# Substitutions in a nanobody against an Asanoa PknH-like protein

The target is a PknH-like extracellular domain-containing protein from Asanoa: MRNQRRLQLATVGLAAVLTATGCTAAGPADAGGTGGGGGGGGMSAPVPSTSTAPATLPPLSARPVPDRAPTVIPVRAFMALPEEMRFGQIRVGTQFDRAVPPLCGGEFAAGRMAAATAAVVSAYQLRDEPSEGSLWPGVVYQTIRTYNGSGSAAFMRGLRADLASCTSFTRAGVPFRVRTAALSGVGDEALTIDLIQPQTDLPGNPIGGDQINRIVVIRVGDTVTILWDAPYENSSSKPAVVADFARRAVDTIHVWRS

The starting nanobody, numbered sequentially like the target: QVQLVESGGGLVQAGGSLRLSCGASGTTFSIDIMGWYRQASGKQRELVASISDEGNTNYADSVKGRFTISRDNAKNTVYLQMNSLKPEDTAVYYCKALDITDQEPSFYWGQGTQVTVSS

In silico complex, binder last:
Amino acid sequence: MRNQRRLQLATVGLAAVLTATGCTAAGPADAGGTGGGGGGGGMSAPVPSTSTAPATLPPLSARPVPDRAPTVIPVRAFMALPEEMRFGQIRVGTQFDRAVPPLCGGEFAAGRMAAATAAVVSAYQLRDEPSEGSLWPGVVYQTIRTYNGSGSAAFMRGLRADLASCTSFTRAGVPFRVRTAALSGVGDEALTIDLIQPQTDLPGNPIGGDQINRIVVIRVGDTVTILWDAPYENSSSKPAVVADFARRAVDTIHVWRS
Amino acid sequence: QVQLVESGGGLVQAGGSLRLSCGASGTTFSIDIMGWYRQASGKQRELVASISDEGNTNYADSVKGRFTISRDNAKNTVYLQMNSLKPEDTAVYYCKALDITDQEPSFYWGQGTQVTVSS
Repeated sequence: MRNQRRLQLATVGLAAVLTATGCTAAGPADAGGTGGGGGGGGMSAPVPSTSTAPATLPPLSARPVPDRAPTVIPVRAFMALPEEMRFGQIRVGTQFDRAVPPLCGGEFAAGRMAAATAAVVSAYQLRDEPSEGSLWPGVVYQTIRTYNGSGSAAFMRGLRADLASCTSFTRAGVPFRVRTAALSGVGDEALTIDLIQPQTDLPGNPIGGDQINRIVVIRVGDTVTILWDAPYENSSSKPAVVADFARRAVDTIHVWRS
Repeated sequence: QVQLVESGGGLVQAGGSLRLSCGASGTTFSIDIMGWYRQASGKQRELVASISDEGNTNYADSVKGRFTISRDNAKNTVYLQMNSLKPEDTAVYYCKALDITDQEPSFYWGQGTQVTVSS
């Protein structure tokens, strides 16, 4: 509490687990092999999975989804903060378990259809609001996951179902409320999740009111990205800032997949 | 586990200077963000200055132009050069470190060092 780690959220040595998610890259290993053999048919579909192409026409991202999702997520797929907001070095990880927030438990599990997972964490500053009293620079996590088949849509459905029954939880004696809302106009589908807890001062004493930290979950084709704004100084997420992060995240995924 | 040790506090006359140091031990990696806070008697703790491992800095308006934060990444040590000190700068000064690991952010505070500026 004093000179200790302030936040030991799920500090589990899970990092050792299984970036072996790469094993899913071998899942439909010879899907091409089996699918490619259909030379004789009148309606020879060259690639079976192309039938999963999106029904709507987003601009340049309307291209058909490949049979297999990318197994490598390049650094350029992650959003870039504007230069004036950058405070610290971006760290790239493949096992940032804390890059997805713990809620009631298991809501953000990648699932076996995941083909790749990577995350970055960035420290940022607000140029025209350097401090709200004793505020530390903010931190934002971005996770990107790619999914085989209909895995990304299945993840979004599962998440919504889990969130329907996750409206509150307690961690380390702190009561949290969870508020979920659909977010229109962002990617193919998106939602916001607000984690609401009692406001405290820097030492941790209750001072009335709420602290609200925002998560945005966005699907773009076979890709899901999760943005978690995790301020350190007991400050709340600013909706306009998180909305800008969401827009940038979608834009860079579109560029990557074009 | 990371431990922070401050030094360099003391009594100084107004207009004088002090240099605070804070060394981090218990890690072989560079600490991502280090900074100084202060708390005057009866006041809330406030940010004085912070610095990233790339050298980006923030300063409280009340100290801009008088205080300079710097760091030695190889030693995980942060410094605060305090010039043109005023009685209003009297406070306990605390070092803070943020270590962003692949598990979760870890925050560390020092025990504080007293700075007293006499008129």

Every structure and outcome here is predicted, and none is measured.

## 1. Positions 51 and 105

With I to Y at position 51 and P to A at position 105, the binder is predicted to bind less tightly than its parent, the starting design. Its I51 only grazes target F87, while P105 rests against target Y141. Alanine may give up that ring contact, but the variant has no reliable pose to confirm this.

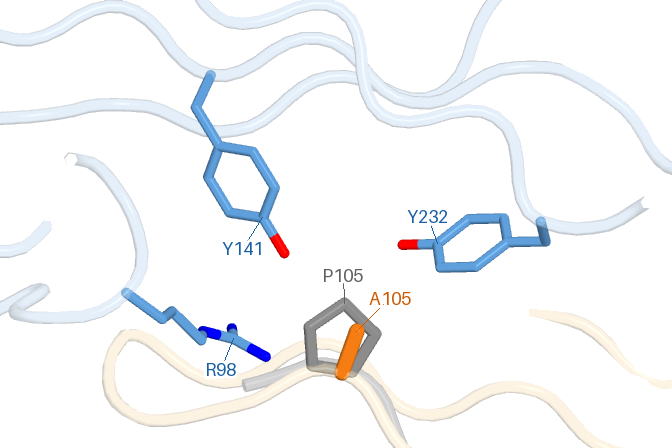
P to A at position 105, overlaid on the parent's pose near target R98, Y141 and Y232, with the old side chain gray, the new orange and target residues blue. Dashes in these pictures mark polar contacts in a single prediction; some don't hold up in repeat predictions, and the text doesn't count them.

## 2. Positions 35 and 104

Given G to L at position 35 and E to Y at position 104, the binder is expected to bind less readily. In the parent, G35 brushes target W136, and E104 lightly touches target R98 and residues around L9. Leucine might crowd W136, though no dependable pose emerges.

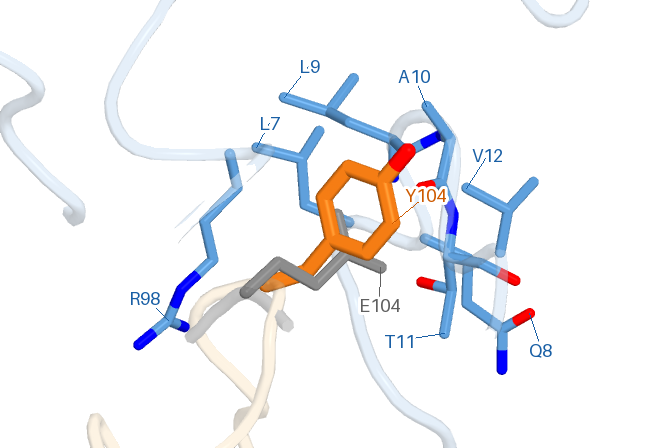
E to Y at position 104, overlaid on the parent's pose near target L9 and R98.

## 3. Position 98

With L to P at position 98, predicted recognition of the target is poorer. The parent's L98, in CDR3, lies against target W136. The new pose is uncertain, but proline probably shortens that hydrophobic contact or distorts the loop.

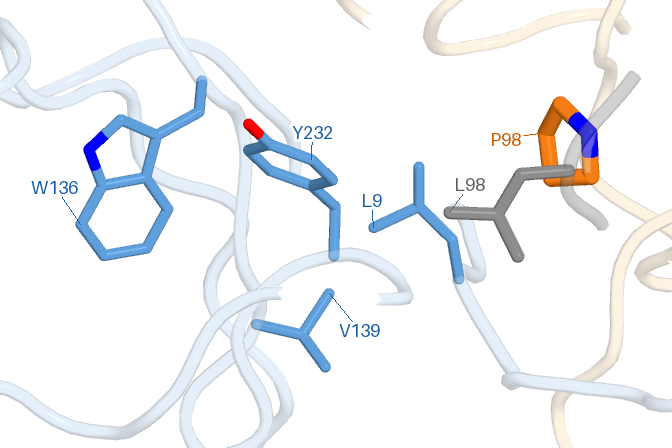
L to P at position 98, with target W136, V139 and Y232.

## 4. Positions 56 and 57

Relative to the parent, N to T at position 56 with T to E at position 57 seems to disfavor complex formation in the model. In the parent's CDR2, N56 leans on target F87 and T57 scarcely reaches it. Without a trustworthy pose, the cause stays open.

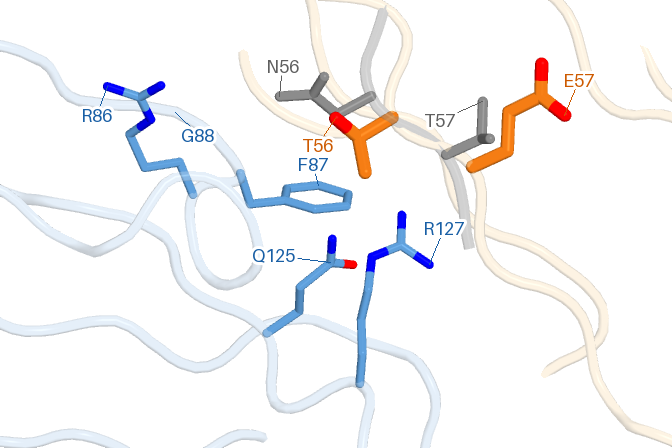
N to T at position 56 and T to E at position 57, near target R86 and F87.

## 5. Position 56

The design with N to K at position 56 is predicted to associate more readily, and it becomes the parent. In a shifted pose, lysine keeps the contact with target F87 and adds hydrogen bonds to the backbone of target E83 and R86. Its length likely lets it lie along the ring while its amine reaches carbonyl oxygens beyond.

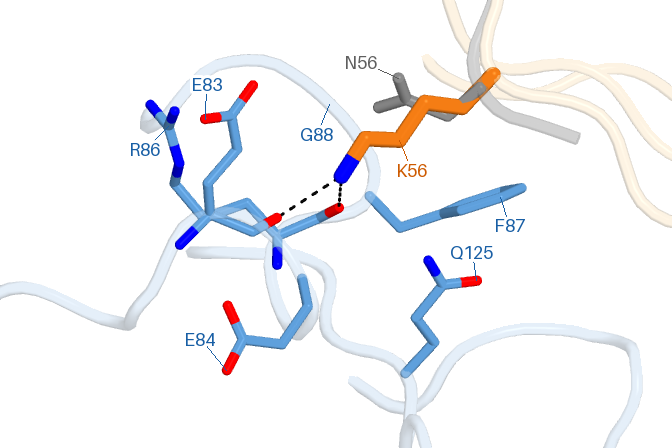
N to K at position 56, with target E83, R86 and F87.

## 6. Positions 96 and 105

Together, K to W at position 96 and P to R at position 105 hurt predicted binding. The binder's residue 96 moves from target W136 to F87 and P137. Arginine makes no lasting contact, whereas P105 touched target L7 and Y141. Binder I33 and Y37 also lose W136, suggesting that the pair disrupts the hydrophobic cluster around it.

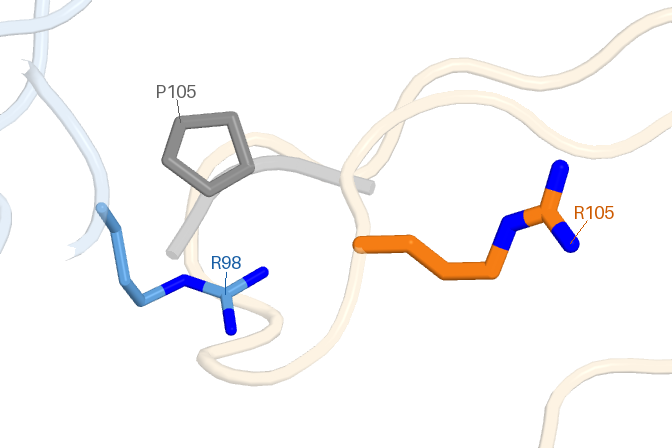
P to R at position 105 near target R98, with the parent overlaid on the new pose.

## 7. Positions 54 and 103

With E to S at position 54 and Q to L at position 103, the binder is predicted to bind more tightly, and both substitutions are kept. Serine largely gives up glutamate's contact with target G88 and Q89. Where Q103 only skimmed target Q95 and R98, leucine settles on G93, A119, V120 and V121, and its backbone hydrogen-bonds to Y141.

As the pose shifts, binder T101 and D102 gain hydrogen bonds to target R98 and T94, respectively. Covering a nonpolar patch plausibly anchors CDR3, although neither substitution is tested alone.

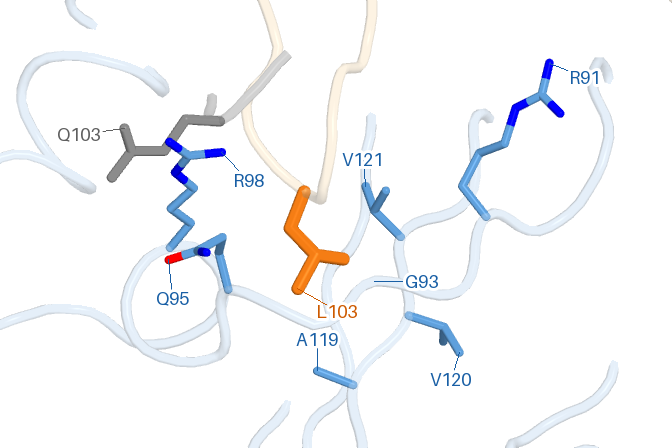
Q to L at position 103 near target G93, A119, V120 and V121, with the parent overlaid on the new pose.

## 8. Positions 51 and 103

Given I to R at position 51 and L to H at position 103, the binder is expected to bind far less readily. Arginine loses even isoleucine's faint touch on target F87. Histidine leaves the nonpolar patch to hydrogen-bond with target R98, and binder T101 and D102 lose their recent gains. New contacts elsewhere, including binder Y37 on target L202, apparently cannot compensate.

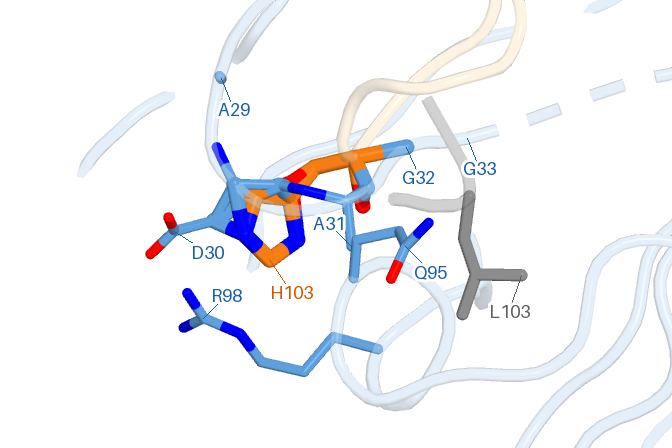
L to H at position 103 near target Q95 and R98, with the parent overlaid on the new pose.

## 9. Positions 103 and 107

With L to N at position 103 and F to W at position 107, modelled recognition is poorer. Polar asparagine abandons the patch for target Q95. Tryptophan keeps phenylalanine's contact with target W136, but binder L98 loses its own, so either substitution could be responsible.

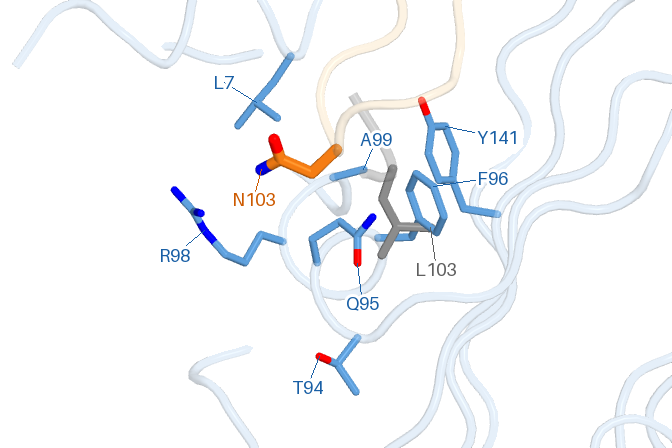
L to N at position 103, with target Q95, R98 and Y141.

## 10. Positions 54 and 107

Relative to the parent, S to D at position 54 with F to Y at position 107 seems to favor complex formation in the model, and both carry forward. Aspartate hydrogen-bonds to the backbone of target G88, improving on serine's glancing contacts, while the ring at 107 moves from target W136 to Y232. These gains appear to outweigh hydrogen bonds lost from binder S52 to target F87 and from binder L103 to target Y141.

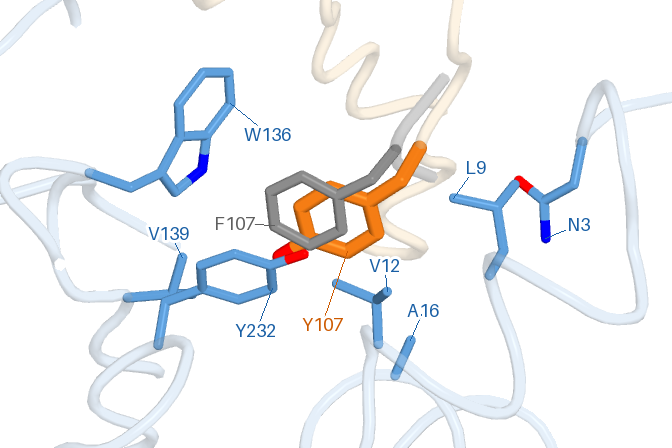
F to Y at position 107, with target W136, V139 and Y232.

## 11. Positions 33 and 106

The design with I to P at position 33 and S to M at position 106 is predicted to associate far less readily. Like isoleucine, proline touches target F87, W136 and P137, and neither residue at 106 holds a contact. The pose shifts and binder D54 loses its bond to target G88, but this hardly explains so large a drop. Proline may strain CDR1.

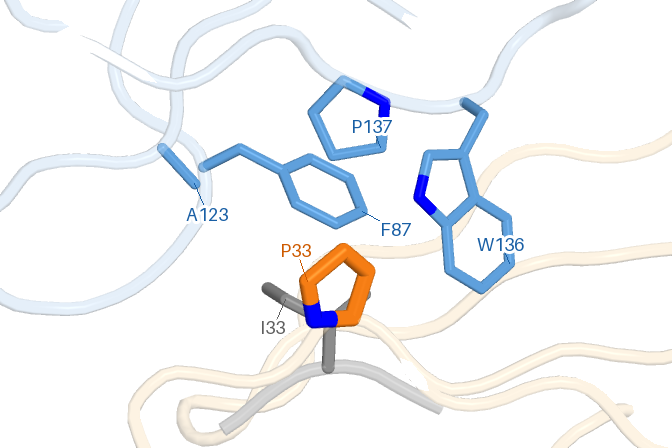
I to P at position 33, with target F87, W136 and P137.

## 12. Positions 35 and 104

Together, G to R at position 35 and E to A at position 104 greatly hurt predicted binding. Alanine still touches target R98 but cannot form glutamate's salt bridge. Where glycine grazed target W136, arginine reaches P137 and Y232, and binder I33 and Y37 lose W136. As with leucine in design 2, bulk at 35 may be intruding, though both designs also remove E104.

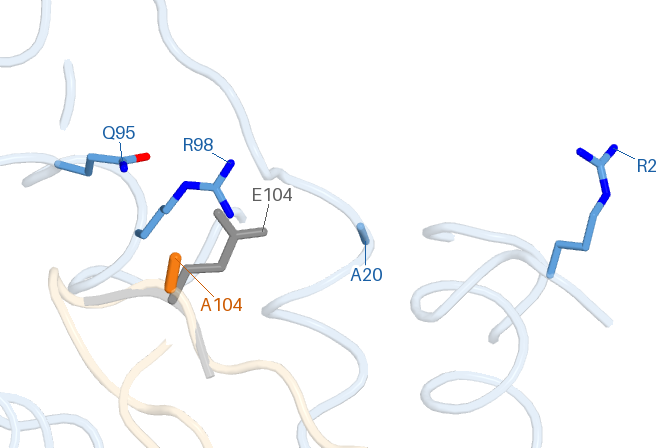
E to A at position 104, with target Q95 and R98.

## 13. Positions 52 and 103

With S to W at position 52 and L to Y at position 103, the binder is predicted to bind far less tightly. The parent's S52 sits against target F87, and L103 covers the patch around target V121. Either site may be too cramped for a large ring, but the pose is too uncertain to tell.

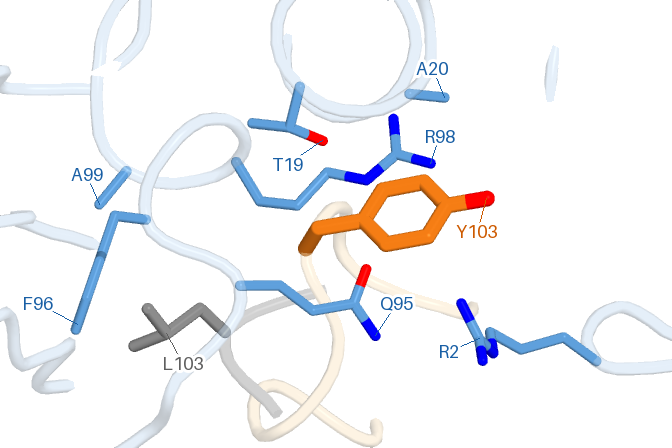
L to Y at position 103, overlaid on the parent's pose near target Q95, F96 and R98.

## 14. Positions 32 and 103

Given D to S at position 32 and L to I at position 103, the binder is expected to bind less readily. Serine trades the salt bridge with target R91 for a hydrogen bond. Isoleucine leaves the patch and only brushes target Q95, R98, A99 and Y141. It is as nonpolar as leucine but branches nearer the backbone, which suggests that shape matters too.

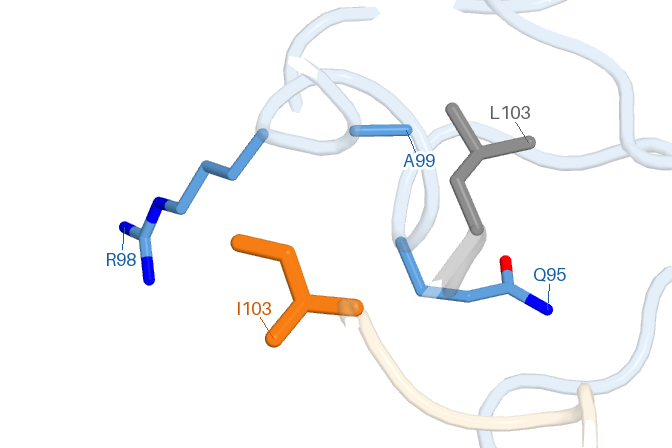
L to I at position 103 near target Q95, R98 and A99, with the parent overlaid on the new pose.

## 15. Positions 99 and 102

With D to L at position 99 and D to N at position 102, predicted recognition is better, and both are kept. Neither residue at 99 holds a target contact. Asparagine preserves aspartate's hydrogen bonds to target T94 and Q95 while losing touch with G93, and binder L103 now also meets Q95. Shedding negative charge from CDR3 may help, but the contacts leave the gain largely unexplained.

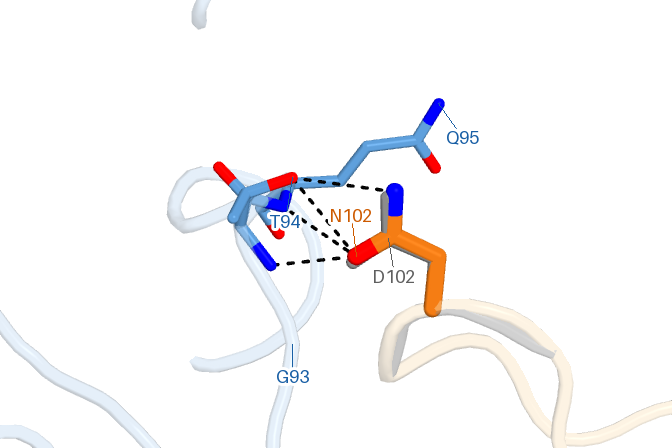
D to N at position 102, with target G93, T94 and Q95.

## What this target wants from a binder

Design 15 is the best overall, with a confidently modelled interface and far better predicted binding than the start. It carries D54, K56, L99, N102, L103 and Y107: QVQLVESGGGLVQAGGSLRLSCGASGTTFSIDIMGWYRQASGKQRELVASISDDGKTNYADSVKGRFTISRDNAKNTVYLQMNSLKPEDTAVYYCKALLITNLEPSYYWGQGTQVTVSS

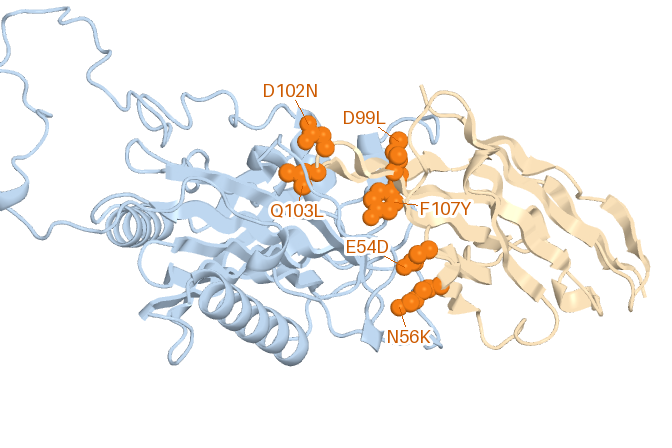
The final complex, with the target pale blue, the binder pale orange and side chains that differ from the start as orange spheres.

The predictions favor a hydrophobic cradle for target W136, including binder I33, Y37, L47, L98 and Y107, with a small residue at 35. They favor leucine at 103 on the target's A119 to V121 patch, a neutral hydrogen-bonding residue at 102, and proline at 105 against target Y141.

Around these, the favored designs keep binder D32 and E104 opposite target R91 and R98, and binder K96 opposite target E233. Along the target's R86 to G88 loop, they use lysine at 56, a small residue at 52 and aspartate at 54.

The predictions argue against proline at 33 or 98, bulk at 35, 51 or 52, and replacing L103, even with isoleucine. Only the substitutions at 56 and 98 are tested alone, so the other preferences are inferences from pairs and contacts.